# Minibinder substitutions against adenylate isopentenyltransferase

The target was adenylate isopentenyltransferase from Mesangiospermae.

Target sequence: MITTTRRHQQHQKKKKQKIVVIMGPTGSGKSKLSVDLATRFFPSEIINSDKIQVYRGLDITTNKIPMHDRRGVPHHLLGDFPPHSDLTPSAFRSAAASAISAVSSRRNLPLIVGGSNSFIYALAADRFNPASDVFHDTHPDPVCPDLRYDCCFLWVDVSMPVLNHTVSESNSAIRTGLRKAIGVPEFEPYFKKFHPGTNPKEDPVRMAVYEEAVRAIKENTCQLAERQVGKIMRLRNAGWDLRRLDATEVIRAAMKKESCVSDSGESWERQVVEPSVKIVKRFLEE

Starting binder sequence: GFSEEQKFEVLEIVLKLIAYIVLAGSSSMEERLDNLAELVRRFAKGSEEAYKELKFLGKLVDDI

Structure prediction before any mutation:
């Protein structure tokens, strides 16, 4: 009886592949952490899970990690898909699973990195139904509580008040980007209707439309961040063990005009990297 | 050319993409904003590929 039970449990208890998953809102430092960890848990390979960054082209617009910042760590599913191919969560599940298998066959640690919670869910959930939407705003389908892999989830967290304040302090970048984009002839009819022939820079109606666009950009930025955090919280509330790394003070320090670079780097190491190394080290020893 | 509805649609997308670029941050933010502006210029010149790319990026940002 006991011997048979142990053999049955051993045959049914598959040793799941270990993966590390780094998640968090846009701008939280996920890619930086992934490379910092990969250089400490060598050899490791990074698998991208940001849906904007899977496509070839517009590397700067999509904020892909530049080659020199990769520090020789292989990156998979980063700019690997034709643009406009609409990589679905189901297709990502298949592609990322293949990448995990290849990385594991080299006896390297797979590090999944990205901010697309739908992709992380599609990969890590034991059962994935493509027709299901667990992140639906009003009628979310149930989150699968079971995982396909033995996962270590690192959640790089930044408080919403600090994220909102960062948006407020980005006024110059917002205005510069908007001015460059709306300076094209195709948008001139929106401004000329109110003040034909007037210098656009000094036109009060154009300035009012411009200020409304700046306000909309700030509001869109806050809403995007809130949605991302909400999706992370949905996974946590469903029982996924997300290990929180508080990057709030690192982000706050980076916003200061006269901040010392070494102070920001020491905060990152102490508050984010060191705790994550301890978590991953313990996880890999289990 | 593009219809007035398509031009308004692109304006709305541009606002969302600027929001995403700013939220993502980093030392390359200004270069990324320049690249967005160049994509919009291609749209303004009548490029159907630029229009499709803007719509695609807008959809991706909406789904993050």
């Amino acid at each position: 009886m006991i011997t048979t039970t142990r053999r049955h449990q051993q045959h049914q208890k598959k040793k799941k592949q270990k993966i590390v998953v780094i998640m968090g809102p846009t701008g939280s430092g996920k890619s930086k952490l992934s490379v910092d960890l990969a250089t400490r848990f060598f050899p490791s390979e990074i698998i991208n899970s940001d849906k904007i960054q899977v496509y070839r082209g517009l590397d700067i617009t999509t904020n892909k990690i530049p080659m020199h910042d990769r520090r020789g760590v292989p990156h998979h599913l980063l700019g690997d898909f034709p643009p406009h191919s609409d990589l679905t969560p189901s297709a990502f599940r298949s592609a990322a699973a293949s990448a995990i298998s290849a990385v594991s066959s080299r006896r390297n640690l797979p590090l999944i990195v990205g901010g697309s919670n739908s992709f992380i869910y599609a990969l890590a959930a034991d059962r994935f139904n493509p027709a299901s939407d667990v992140f639906h705003d009003t009628h979310p389908d149930p989150v699968c509580p079971d995982l396909r892999y033995d996962c270590c989830f690192l959640w790089v967290d930044v408080s919403m008040p600090v994220l909102n304040h960062t948006v407020s302090e980005s006024n110059s970048a917002i205005r510069t980007g908007l001015r460059k984009a709306i300076g094209v002839p195709e948008f001139e009819p929106y401004f000329k209707k109110f003040h034909p022939g007037t210098n656009p820079k000094e036109d009060p109606v154009r300035m009012a439309v411009y200020e409304e666009a700046v306000r909309a950009i700030k509001e869109n930025t806050c809403q995007l961040a809130e949605r991302q955090v909400g999706k992370i919280m949905r996974l946590r509330n469903a029982g996924w063990d997300l290990r929180r790394l508080d990057a709030t003070e690192v982000i706050r320090a980076a916003m200061k005009k006269e901040s010392c670079v070494s102070d920001s780097g020491e905060s990152w190491e102490r508050q984010v990297v060191e705790p994550s190394v301890k978590i991953v080290k313990r996880f890999l020893e289990e | 050319g593009f219809s007035e509805e398509q031009k308004f649609e692109v304006l709305e997308i541009v606002l969302k993409l600027i929001a995403y670029i700013v939220l993502a941050g980093s030392s390359s933010m200004e270069e990324r904003l320049d690249n967005l502006a160049e994509l919009v210029r291609r749209f303004a010149k009548g490029s159907e590929e630029a229009y499709k790319e803007l719509k695609f990026l807008g959809k991706l940002v909406d789904d993050i």

Every structure and binding outcome described here was computed, not measured.

## 1. R41W and F56S

On the binder, Arg41 (helix 2) grazed target Val184, and Phe56 (helix 3) lay against target Tyr55, Pro83 and His84. Together, R41W and F56S impaired predicted binding, so the starting design remained the incumbent. Trp41 packed against target Val184 and Pro185, but Ser56 made no lasting contact. Losing the aromatic ring may have outweighed the added packing.

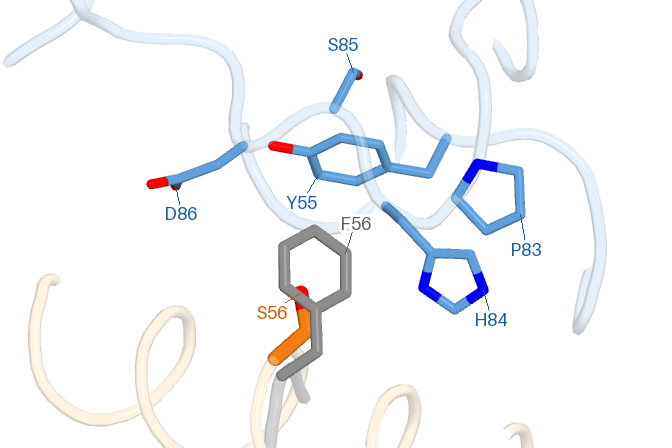
F56S near target Tyr55, Pro83 and His84, with the old side chain gray, the new one orange and target residues blue. In every panel, a dashed line is a polar contact in that particular model; some don't hold up in repeat predictions, and the text doesn't count them.

## 2. E31K and L60R

Binder Glu31 (helix 2) had no stable contact, while Leu60 (helix 3) nestled against target Lys51, Ile52 and Tyr55. With E31K and L60R, the binder was predicted to rank below the incumbent. Lys31 brushed target Ile60. Arg60 formed a salt bridge with target Asp86 but kept only Ile52 of its former partners, suggesting that a charge pair was poor compensation for nonpolar packing.

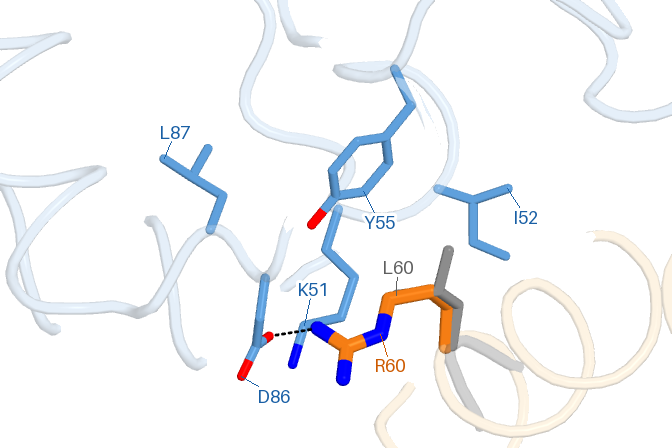
L60R near target Lys51, Ile52, Tyr55 and Asp86.

## 3. L15Q and I64L

Binder Leu15 (helix 1) touched target Ile217, and the C-terminal Ile64 touched target Ile52, Leu224 and Gln228. With L15Q and I64L, predicted affinity rose, and this variant became the incumbent. Gln15 still met target Ile217, while Leu64 packed only against target Leu224 and kept a backbone hydrogen bond to Lys231. These contacts did not explain the gain.

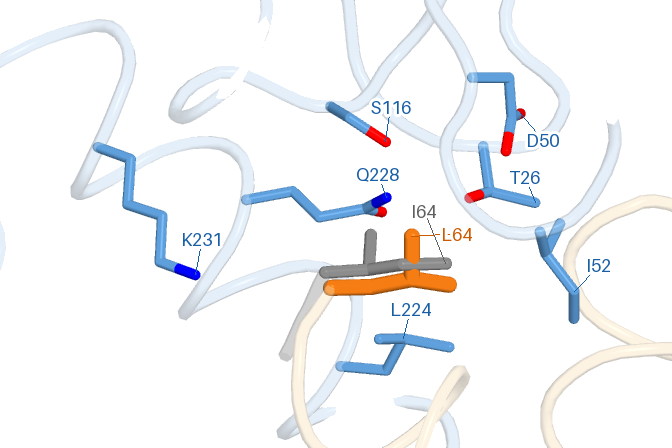
I64L near target Ile52, Leu224, Gln228 and Lys231.

## 4. L23S and N35E

Binder Leu23 (helix 1) sat among target Thr26, Thr221, Leu224 and Ala225, and Asn35 (helix 2) rested on target Ile60. L23S with N35E did not appreciably move predicted binding, and neither was kept. Ser23 retained only target Thr26, whereas Glu35 added packing with target Leu58 and hydrogen bonds to Thr61. The loss and gain may have offset each other.

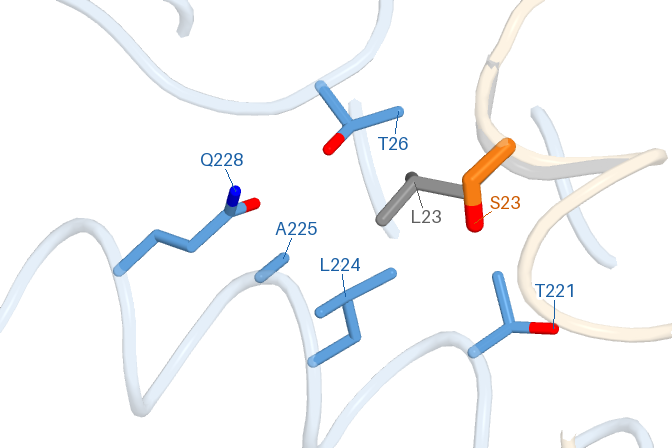
L23S near target Thr26, Thr221, Leu224 and Ala225.

## 5. E12K and N35E

Binder Glu12 (helix 1) had no persistent contact, and Asn35 lay on target Ile60. With E12K and N35E, the binder ranked alongside the incumbent in the predictions and did not replace it. Lys12 found no partner, and Glu35 again hydrogen-bonded to target Thr61. Those bonds apparently added little, perhaps because a carboxylate must shed water to form them.

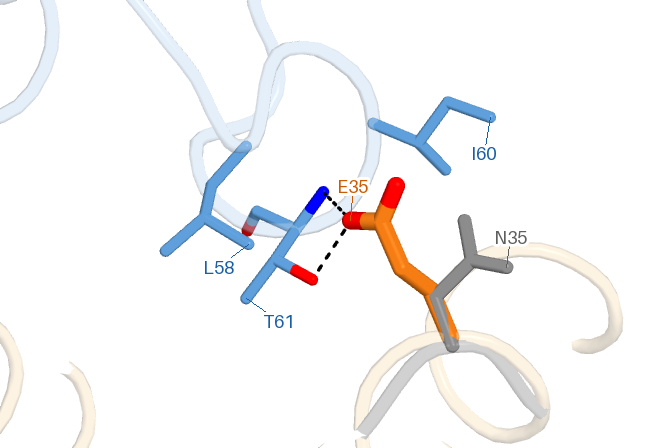
N35E near target Leu58, Ile60 and Thr61.

## 6. D34E and K52E

Binder Asp34 (helix 2) formed a salt bridge with target Lys180, and Lys52 (helix 3) skimmed target His84. With D34E and K52E, computed affinity stayed about where it was, and the incumbent stood. Both contacts persisted, suggesting that the bridge tolerated either acid and that the charge at binder position 52 mattered little.

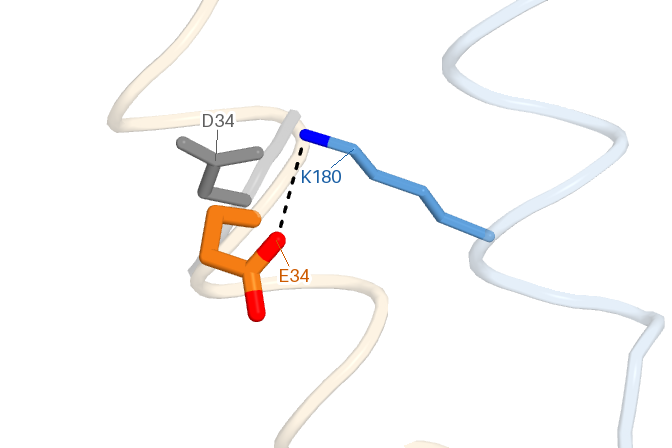
D34E beside target Lys180.

## 7. E4L and K52F

Binder Glu4 (helix 1) and Lys52 made only glancing contact with target Tyr190 and His84, respectively. E4L with K52F left predicted binding essentially unchanged, and the pair was dropped. Leu4 and Phe52 remained just as peripheral, probably too far out to bury much nonpolar surface.

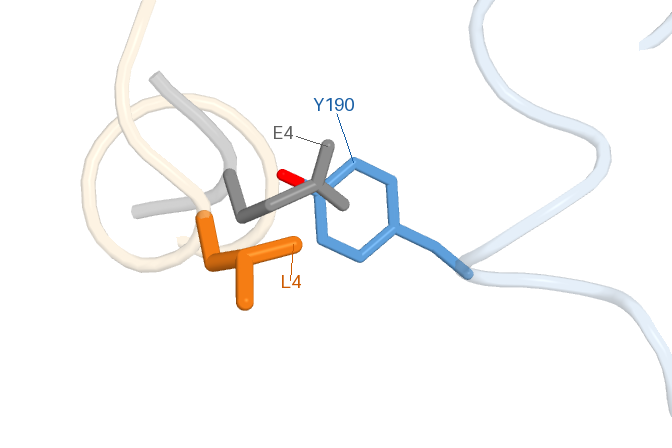
E4L beside target Tyr190.

## 8. D63E and L64I

Binder Asp63 (helix 3) was salt-bridged to target Lys51, and Leu64 leaned on target Leu224. With D63E and L64I, the binder was predicted to rank about level with the incumbent, which was retained. Glu63 kept the bridge but lay near the like charge of target Asp86, while Ile64 regained target Ile52 and Gln228. Repulsion may have cancelled the extra packing, or both conservative substitutions may have been neutral.

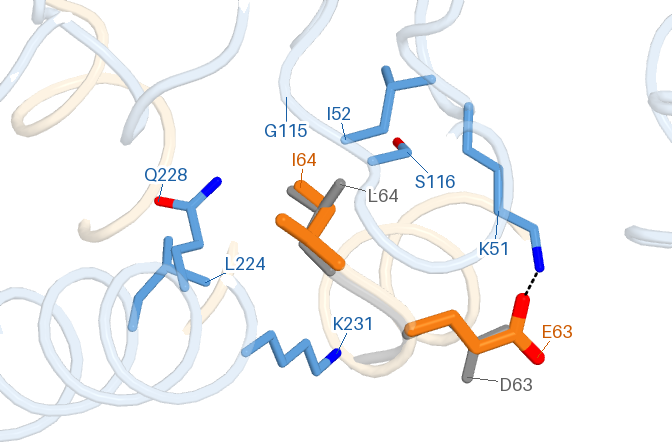
L64I and D63E near target Lys51, Ile52, Leu224 and Gln228.

## 9. N35Y and L60Y

Binder Asn35 touched target Ile60, and Leu60 touched target Ile52 and Tyr55. With N35Y and L60Y, modelled affinity held roughly steady, and neither was carried forward. Tyr35 shifted to target Leu58 and Thr61. Tyr60 packed against target Asp50, Lys51 and Ile52 and hydrogen-bonded to Asp50, but left Tyr55. The rings seemed to trade contacts without net benefit.

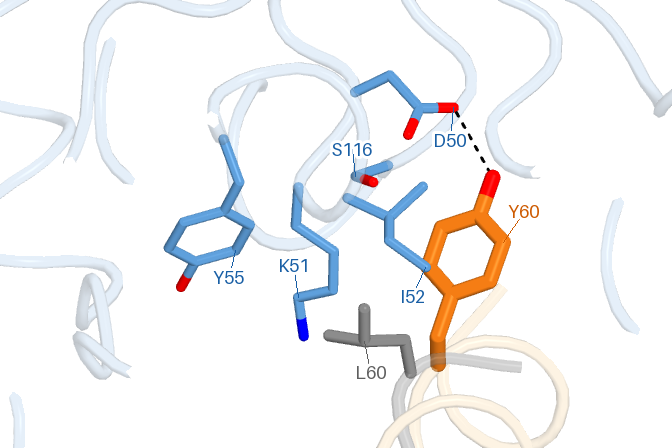
L60Y near target Asp50, Lys51, Ile52 and Tyr55.

## 10. F56K and L64Q

Binder Phe56 lay against target Tyr55, Leu58, Pro83 and His84, and Leu64 against target Leu224. F56K with L64Q improved predicted binding, making this variant the incumbent. Lys56 stayed on target Tyr55 and hydrogen-bonded to the backbone of Pro83 and Ser85. Gln64 packed against target Ile52 and Gln228 and hydrogen-bonded to Ser116. Long side chains with polar tips may suit these partly polar sites, although neither substitution was tested alone.

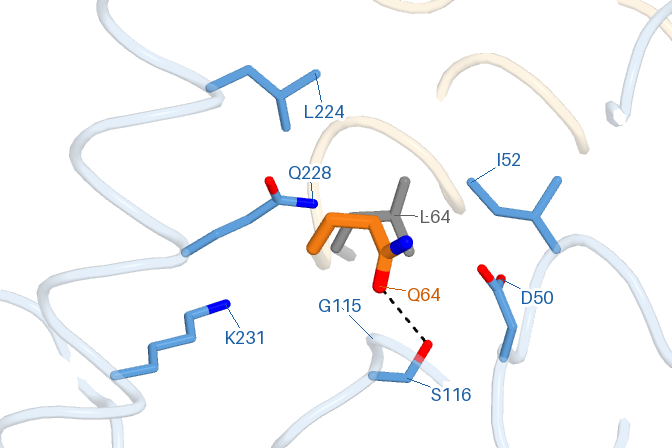
L64Q near target Ile52, Ser116, Leu224 and Gln228.

## 11. L11I and L60M

Binder Leu11 (helix 1) sat among target Ile182, Tyr190, Phe191 and Phe194, and Leu60 among target Lys51, Ile52 and Tyr55. With L11I and L60M, the binder fell below the incumbent in predicted rank and was discarded. Ile11 gained target Phe187 but lost Phe191 and Phe194, while Met60 kept the same partners. Beta branching may have fitted the aromatic patch less well, or the flexible methionine may have cost more to hold in place.

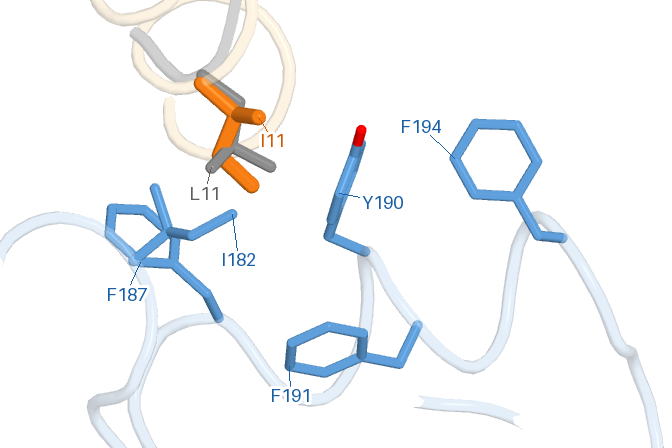
L11I near target Ile182, Phe187, Tyr190, Phe191 and Phe194.

## 12. R32A and D62E

Binder Arg32 (helix 2) lay on target Ile60 and hydrogen-bonded to Asn63, while binder Asp62 (helix 3) scarcely reached target Arg227. With R32A and D62E, predicted affinity rose, and both joined the incumbent. Ala32 stayed on target Ile60, its backbone hydrogen-bonding to Thr61, and Glu62 formed a salt bridge with target Arg227. The longer acid's reach, a closer fit around the small alanine, or both could account for the gain.

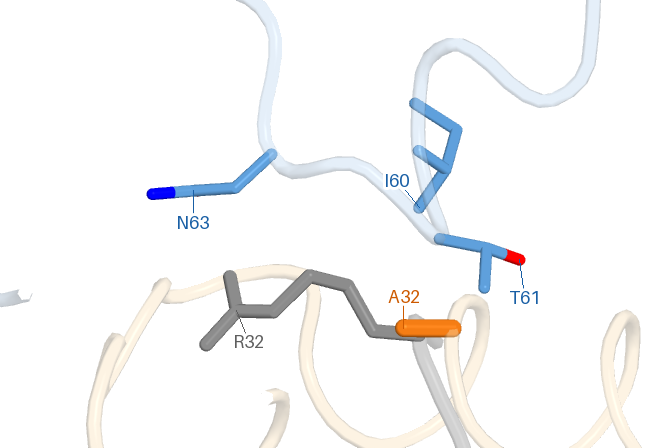
R32A near target Ile60, Thr61 and Asn63.

## 13. F8M and E62R

Binder Phe8 (helix 1) brushed target Tyr190, and Glu62 paired with target Arg227. F8M with E62R made little difference to predicted binding, so the incumbent stayed. Met8 packed against target Tyr190 and made a backbone hydrogen bond to it, while Arg62 lost the salt bridge. Either the new contact compensated or the bridge had contributed little.

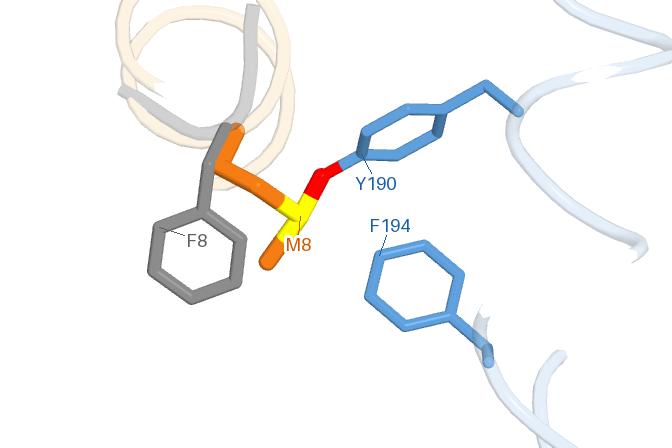
F8M near target Tyr190 and Phe194.

## 14. S28G and A32G

Binder Ser28, in a loop, grazed target Ile60, on which binder Ala32 also rested. With S28G and A32G, the binder was expected to rank alongside the incumbent, and neither was adopted. Gly28 still grazed target Ile60. Gly32 lost its packing but kept the backbone hydrogen bond to target Thr61, suggesting that the methyl group was dispensable.

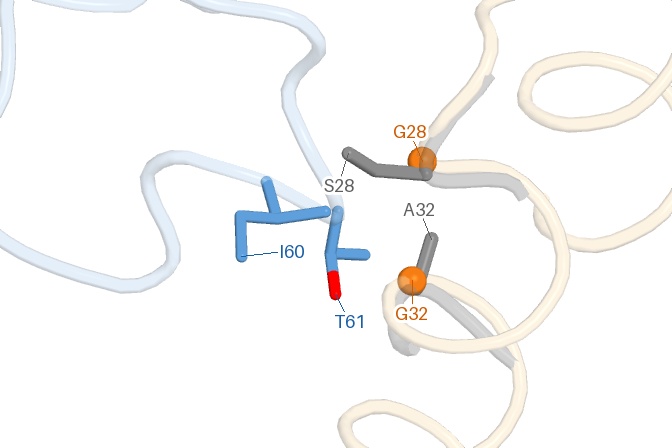
A32G and S28G near target Ile60 and Thr61.

## 15. E49Q and L60Y

Binder Glu49 (helix 3) had no regular partner, and Leu60 lay against target Lys51, Ile52 and Tyr55. With E49Q and L60Y, predicted affinity fell, and the incumbent stood. Gln49 reached target His84, and Tyr60 kept leucine's partners while hydrogen-bonding to target Tyr55 and Asp86. Binder Gln64 lost its packing against target Ser116, but the contacts were mostly gains and did not clearly explain the decline.

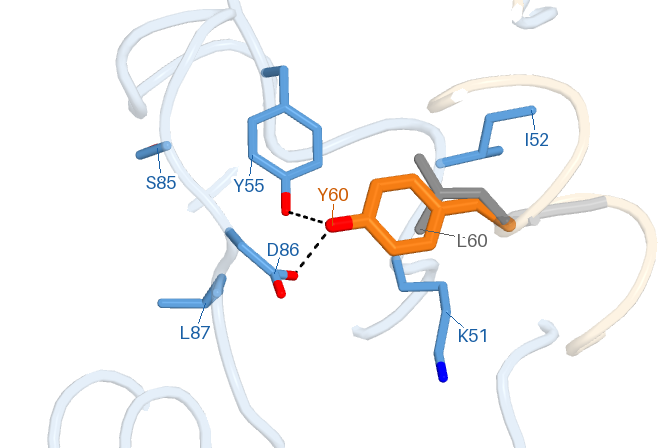
L60Y near target Lys51, Ile52, Tyr55 and Asp86.

## The resulting design

Variant 12 was the best overall and ranked far above the start in predicted binding. Relative to the start, it carried L15Q, R32A, F56K, D62E and I64Q.

Final binder sequence: GFSEEQKFEVLEIVQKLIAYIVLAGSSSMEEALDNLAELVRRFAKGSEEAYKELKKLGKLVEDQ

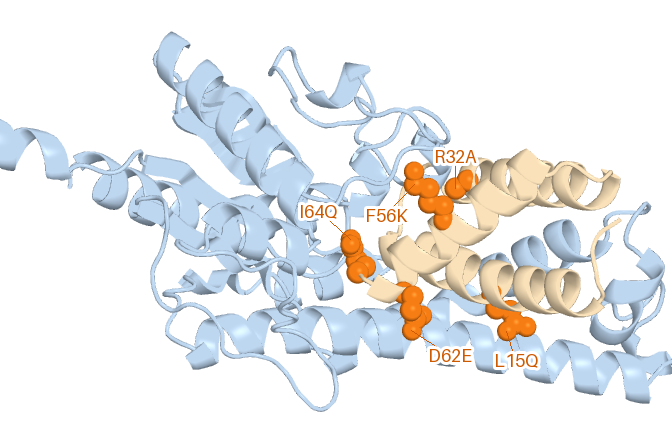
The final complex, with the target pale blue, the binder pale orange and side chains that differ from the start as orange spheres.

## What the predictions favored

The confidently modelled interface drew on all three binder helices and kept a nonpolar foundation. Binder Ile18, Ala19, Tyr20, Val22 and Leu23 covered a surface including target Thr26, Ile174, Leu178, Ile217, Thr221 and Leu224, although of these only Leu23 was varied. Leucine was favored at binder position 11, against target Phe191, and at position 60, against target Lys51, Ile52 and Tyr55.

Around that foundation, the predictions favored polar side chains that also pack: Gln15 on target Ile217, Lys56 by target Tyr55 and the backbone of Pro83 and Ser85, and Gln64 by target Asp50, Ile52 and Ser116. A small residue suited binder position 32, and either acid served at 34 opposite target Lys180. Binder Glu62 reached target Arg227 but appeared replaceable. Because substitutions came in pairs, each preference remained an inference.

The predictions argued against serine at binder position 56, isoleucine at 11, and arginine, methionine or tyrosine at 60, none of which appeared in an improved variant. They also gave no reason to add nonpolar bulk at peripheral positions 4 and 52, or to pursue extra hydrogen bonds from position 35.